Side-chain substitutions in a nanobody against agmatinase

The target is a protein annotated as an agmatinase from Streptomycetaceae, and the sequence used here may represent a single domain of it.

Target sequence: MAISVQVRTFTGTTETTCTHPAVAAVCSRAANEKLPLLGLIDPYDDTVFNCSQLRALIPELRALANDSAADEAEAVRGILALTAQVERQPHRYLVFNGD

The binding site has two parts. One is a strand running from E15 to T19, flanked by the loop residues T14, H20 and P21. The other is a helical surface that includes R62, A70, D71, E74, R77, G78, A81, L82 and R88.

Starting nanobody sequence: EVQLVESGGGVVQPGGSLRLSCAASGFTFSNYELYWYRQAAGIERELIASIFIADGIIYVDSVKGRFTISRDNSENTMYLQMNSLRAEDTGLYYCASAEESIQFVGEDDIQYWGQGTLVTVSS

Here is the predicted structure of the unmutated complex.
């Protein structure tokens, strides 16, 4: 079971993909901690966040990284790189692509 | 002294393959995030692939499925396998490295750059 993270345009075109072995563990921890946004990620389908939701999502990501194993913190860093892309370009979405 | 040295560039036909190498001296790759950037004539240098310490990988979509980034920490070397090359892949390819960080690493956060290796895909 693998979850990739993508930046997609409003037309659905993928511009950037992050794959990290620990993304699934990050998402599982978010669900176990019942985080408001990251906890909603569906490991079997797409979960899409828009730019305005990133204001709440980014603090959740950073909180997970603070108490995580090194590989999970690294996965969060990869996800944060993609959030920066979504924030810098209009009409972009952060997508967690589940199996 | 810290150095990154790219090699493996050359002239190749469309559809061809090249393997780029980036050898490091003066530091150990295992503690660093590694990047490939490329710069075509008249265009800003762009990130095309990253590989993280725990093998997390980022690709821009224009190379995804055609290029493979990898590293061999025991040889202190990073690679970029480039398949199905296209004319638009022509450019100067740089390896780059930065220390691990919680924050997003942008081009301004890169600590070490190579001098670049030229890839020409001639039609």
């Amino acid at each position: 079971m693998a979850i990739s993270v993508q930046v997609r345009t409003f037309t659905g075109t993928t511009e950037t993909t992050c794959t990290h072995p620990a993304v699934a563990a990050v998402c599982s921890r978010a669900a176990n901690e019942k985080l408001p946004l990251l906890g909603l990620i569906d490991p079997y389908d797409d979960t899409v966040f828009n730019c305005s939701q990133l204001r709440a999502l980014i603090p959740e990501l950073r909180a997970l990284a603070n108490d995580s194993a090194a590989d999970e913190a690294e996965a969060v860093r990869g996800i944060l790189a993609l959030t920066a892309q979504v924030e810098r370009q209009p009409h972009r979405y952060l997508v967690f692509n589940g199996d | 002294e810290v150095q990154l040295v790219e090699s493996g560039g050359g002239v190749v036909q469309p559809g061809g393959s090249l393997r780029l190498s980036c050898a490091a001296s003066g530091f150990t790759f295992s503690n660093y995030e590694l990047y490939w950037y490329r710069q075509a004539a008249g265009i800003e240098r762009e990130l095309i692939a990253s590989i993280f310490i725990a093998d997390g990988i980022i690709y821009v979509d224009s190379v995804k499925g055609r290029f493979t980034i990898s590293r061999d920490n025991s040889e202190n070397t990073m690679y970029l396998q480039m398949n199905s090359l296209r004319a638009e892949d022509t450019g100067l390819y740089y390896c780059a490295s930065a220390e691990e960080s919680i924050q997003f690493v942008g081009e301004d956060d890169i600590q070490y750059w190579g001098q670049g290796t030229l890839v020409t895909v001639s039609s």

Residues are numbered sequentially along each chain, without an antibody numbering scheme. The nanobody's CDR2 meets both parts of the site, while CDR1 and CDR3 face the helices. All structures and effects described here come from computation, and none from experiment. Each variant is compared with the parent, the best design up to that point, and every substitution is in the nanobody.

1. G56R, in CDR2, is predicted to impair binding. The parent's glycine lightly touches target T19, H20, P21 and E74, whereas the arginine variant cannot be placed reliably on the target. A long, charged side chain may be hard to accommodate here, and glycine is kept.

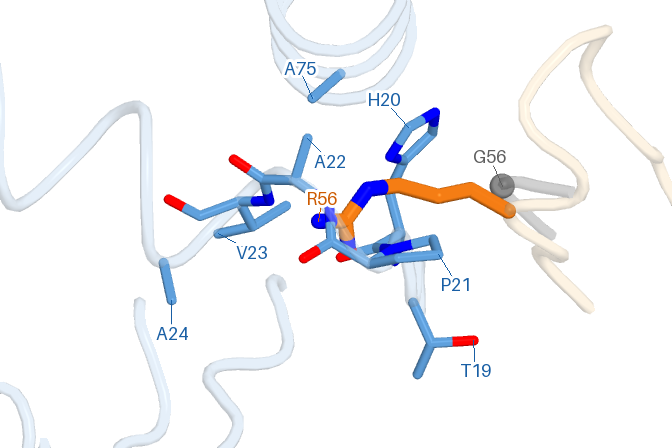
G56R laid onto the parent's pose near target T19, H20 and P21, with the old side chain in gray, the new one in orange and target residues in blue. These views use one predicted model apiece and draw its polar contacts as dashes; the description keeps to bonds found in a majority of the models.

2. I57L, in CDR2, gives a predicted gain. Both isomers make the same backbone-to-backbone hydrogen bond with target T19. Elsewhere, binder I102 gains packing against target A65, while binder F104 loses its packing against target A81. These contacts do not clearly explain the improvement. The variant becomes the parent.

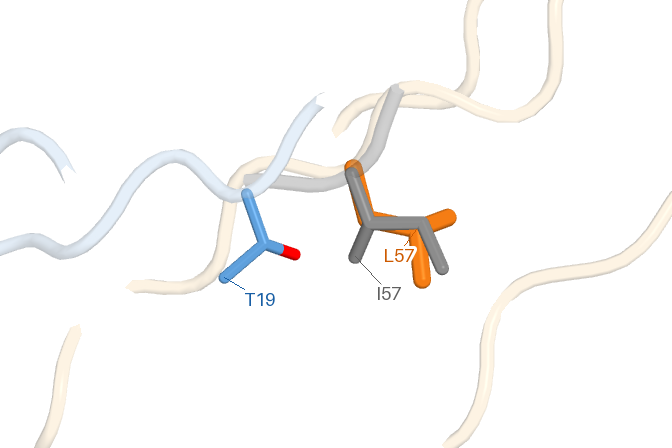
I57L beside target T19.

3. G56T is predicted to weaken binding greatly. Glycine's light contacts with target T19 to P21 and E74 give way to a complex with no dependable arrangement. Threonine branches close to the backbone, so it may crowd the target or disfavor a conformation open to glycine. The parent is retained.

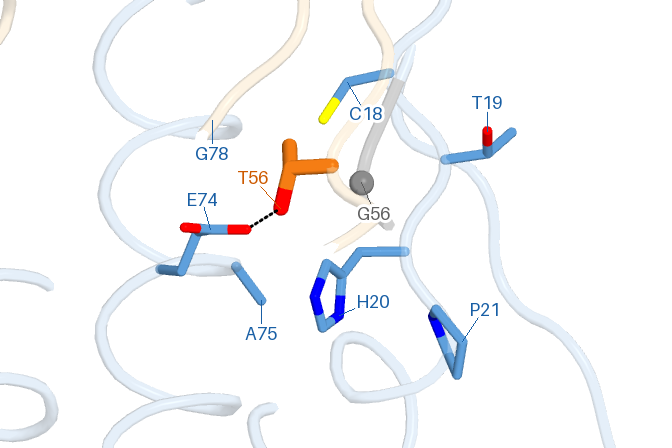
G56T among target T19, H20, P21 and E74.

4. F52Y, in CDR2, brings a large predicted loss. The phenylalanine lies against target E74 and G78, where the lack of a side chain at G78 lets a ring approach the helix closely. Tyrosine adds only a hydroxyl, yet no trustworthy complex emerges, perhaps because that group lacks room or a hydrogen-bond partner. F52 stays.

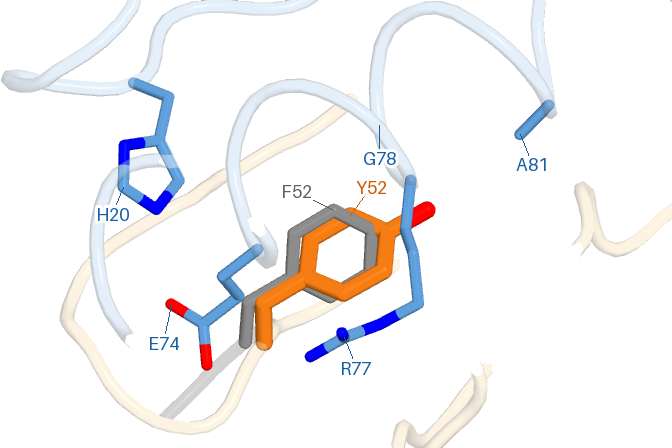
F52Y with target E74, R77 and G78.

5. S101T, in CDR3, leaves predicted binding about the same. The serine only grazes target R77, and threonine makes no consistent target contact. Binder E100 also loses its packing and salt bridge with R77, which suggests that this pairing contributes little here. The substitution is not carried forward.

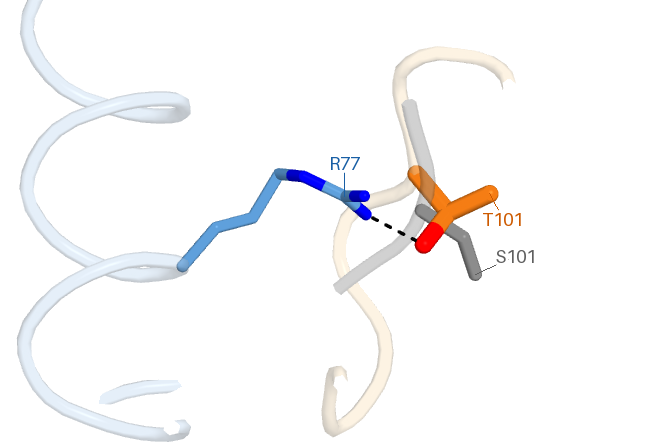
S101T near target R77.

6. F52K is predicted to impair binding severely. The ring that rests on target E74 and G78 is removed, and the variant's placement is uncertain. Lysine could in principle pair with E74, but it also brings positive charge near target R77. Taken with F52Y, the result suggests a preference for a wholly nonpolar side chain, and the parent stands.

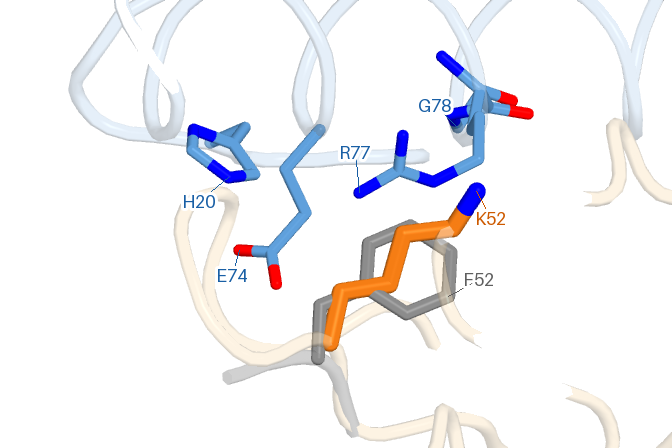
F52K laid onto the parent's pose, with target E74, R77 and G78.

7. With I58A, in CDR2, the predicted loss is large. Isoleucine packs against target C18, G78 and L82, spanning the strand and the helix. The alanine variant has no reliable docked structure, probably because a methyl group cannot fill this hydrophobic space. Isoleucine is kept.

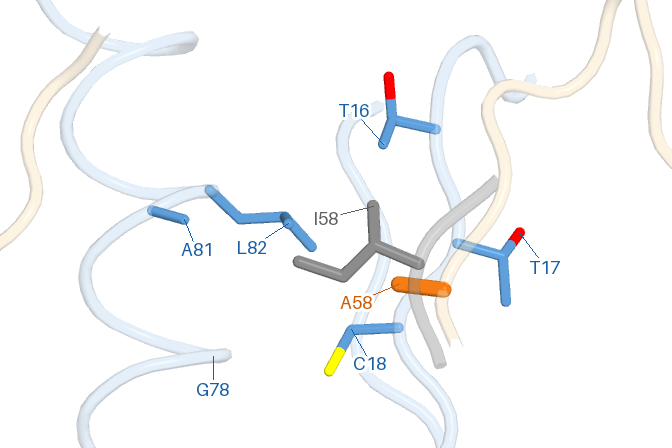
I58A laid onto the parent's pose, with target C18, G78 and L82.

8. I102Q, in CDR3, is predicted to be roughly neutral. Isoleucine lies against target R62 and A65, whereas glutamine merely brushes target R77 and L80. The hydrophobic contact thus appears dispensable, but the exchange offers no advantage and the parent is unchanged.

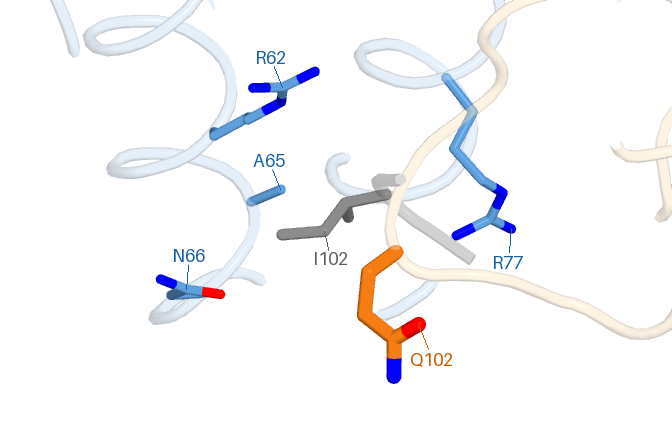
I102Q with target R62, A65 and R77.

9. G56Q produces a large predicted loss. The parent's glycine sits lightly against target T19 to P21 and E74, and with glutamine no well-defined complex is obtained. Because glutamine is flexible and unbranched near the backbone, branching alone is unlikely to be the difficulty at this position. The variant is set aside.

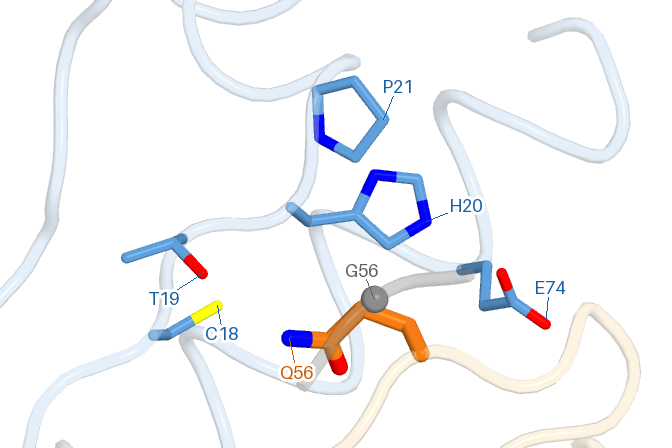
G56Q beside target T19, H20, P21 and E74.

10. L57P is predicted to weaken binding sharply. Leucine shares a main-chain hydrogen bond with target T19, while the proline variant has no convincing placement. Proline lacks an amide hydrogen and restricts the backbone, and either property could disrupt pairing with the target strand. Leucine remains.

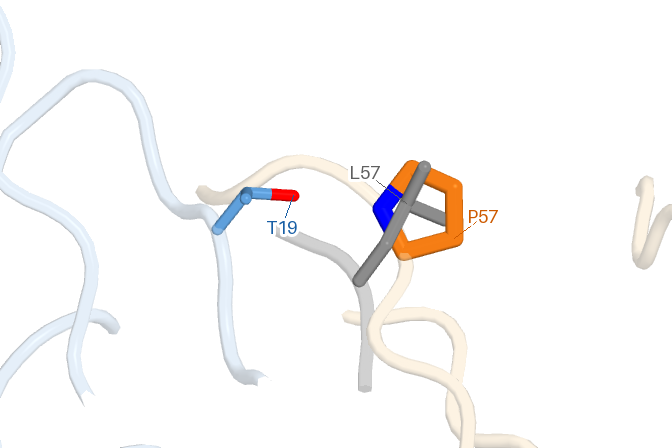
L57P laid onto the parent's pose beside target T19.

11. G56Y is predicted to impair binding. Unlike glycine, tyrosine packs against target C18, T19 and H20 and hydrogen-bonds to T19 and H20, and binder Q103 gains packing on target R62. However, the backbone bonds from binder L57 to target T19 and from binder Y59 to target T17 disappear, as does the packing of binder D61 on target T14. The new contacts apparently fail to repay the lost strand pairing, so glycine is retained.

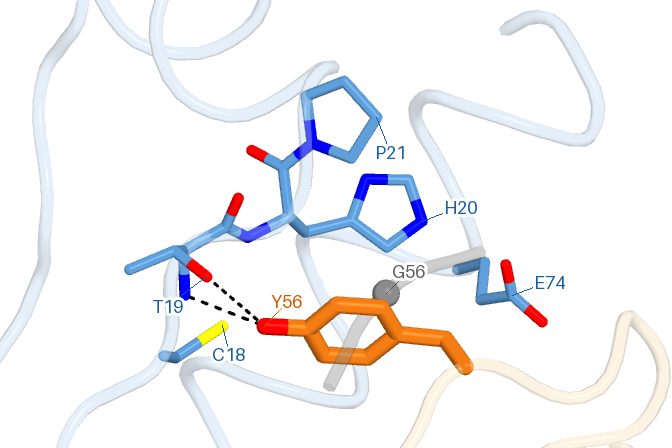
G56Y with target C18, T19 and H20.

12. I102W results in a predicted loss. Tryptophan keeps isoleucine's contact with target A65 but exchanges R62 for V76 and R77, and binder E33 stops packing against R77. The bulky ring may disturb the surroundings of this target arginine in a way that the smaller glutamine does not. I102 stays.

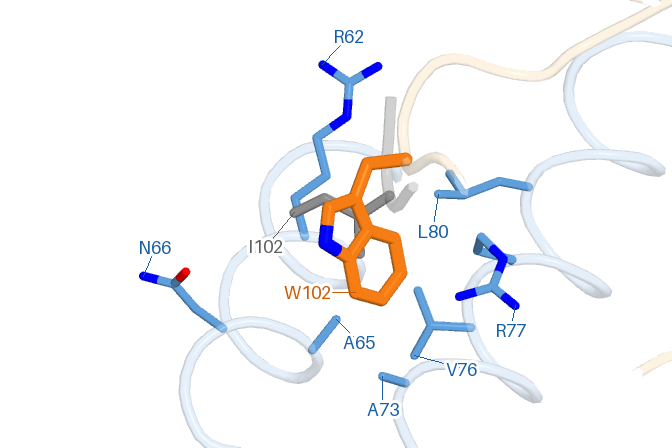
I102W among target R62, A65, V76 and R77.

13. For I58H, binding is predicted to weaken greatly. The isoleucine that contacts target C18, G78 and L82 becomes a flat, polar ring, and the nanobody can no longer be positioned with confidence. Together with I58A, this suggests that the site needs both bulk and aliphatic character. The parent is kept.

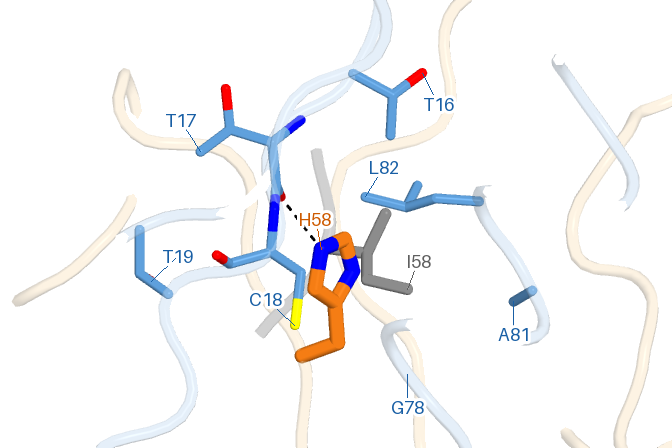
I58H with target C18, G78 and L82.

14. A54L, in CDR2, is predicted to strengthen binding. Alanine contributes a backbone hydrogen bond to target E74. Leucine preserves it, adds a backbone bond to target H20 and packs against target A70, D71 and E74. Binder D55 also gains packing on target P21, while binder E100 loses packing on target R77. The benefit plausibly comes from covering more of the helix, where even acidic residues offer nonpolar methylene groups. The new parent is I57L + A54L.

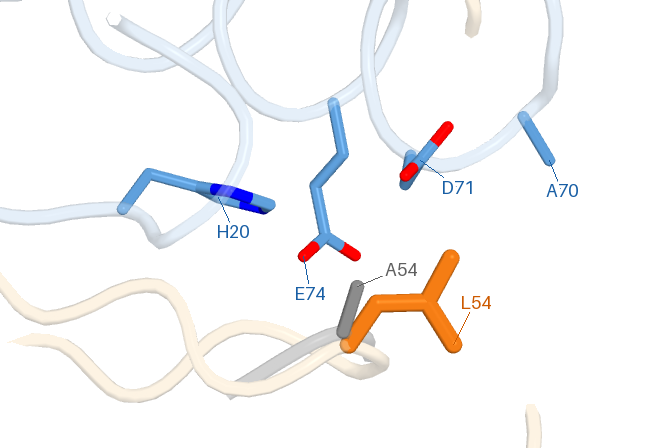
A54L with target H20, A70, D71 and E74.

15. D55G, in CDR2, is predicted to improve binding. Aspartate rests against target P21, whereas glycine makes only glancing contact with target T19, H20, P21 and E74. The backbone of neighboring binder G56, however, gains a hydrogen bond to E74. Glycine may let the loop turn toward that glutamate, and removing a nearby negative charge may also help. The substitution joins the parent.

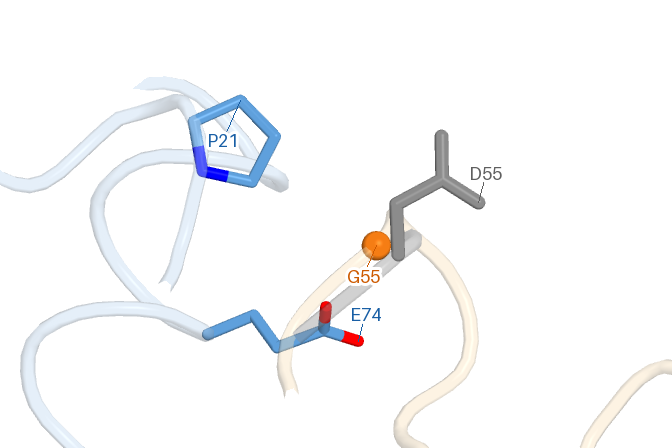
D55G near target P21 and E74.

16. I58A, now made in the I57L + A54L + D55G parent, again gives a large predicted loss. Isoleucine here contacts target C18 and L82, and shortening it leaves no credible model of the complex. The added contacts around binder positions 54 to 56 evidently cannot replace this packing, and I58 is retained.

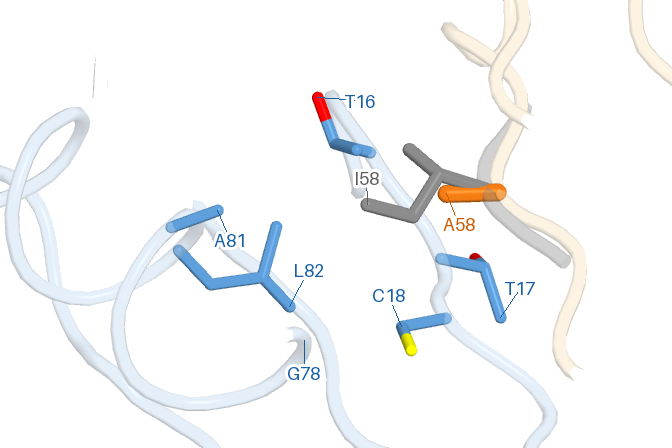
I58A with target C18, A81 and L82.

The best design is I57L + A54L + D55G. It is predicted to bind far better than the starting nanobody, and its interface is modelled with confidence.

Final sequence: EVQLVESGGGVVQPGGSLRLSCAASGFTFSNYELYWYRQAAGIERELIASIFILGGLIYVDSVKGRFTISRDNSENTMYLQMNSLRAEDTGLYYCASAEESIQFVGEDDIQYWGQGTLVTVSS

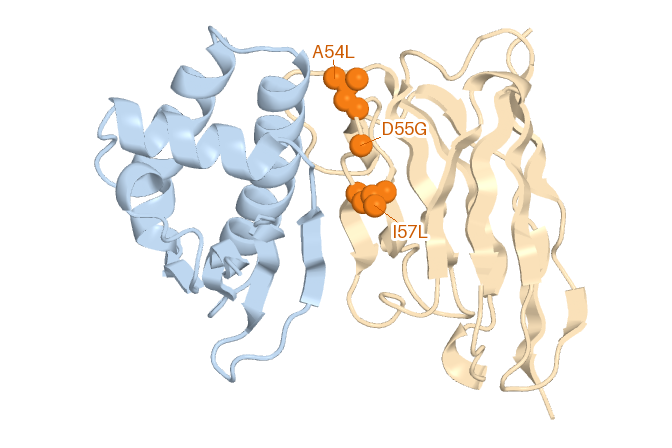
The whole final complex, with the target in pale blue, the binder in pale orange and the side chains that differ from the start as orange spheres.

The predictions favor a binder whose CDR2 pairs with the target strand while packing against the adjoining helix. The backbones of binder L57, Y59 and framework D61 bond to those of target T19, T17 and E15, respectively. Nonpolar side chains supply the central packing: isoleucine at binder position 58 against target C18 and L82, phenylalanine at 52 against target E74, R77 and G78, and leucine at 54 against target A70, D71 and E74. Leucine is also preferred at 57. Glycine is favored at 55 and 56, in a loop that offers the backbones of I53, L54 and G56 to target E74.

Binder E33 and E100 form salt bridges with target R77, although both lie near the like-charged target E74. CDR3 appears more tolerant than CDR2, accepting threonine at 101 and glutamine at 102, though not tryptophan at 102. Within CDR2, the predictions argue against replacing G56, placing proline at 57, adding polarity at 52, or putting a small or polar residue at 58. Extra side-chain contacts are not expected to help when they come at the expense of backbone pairing with the target strand.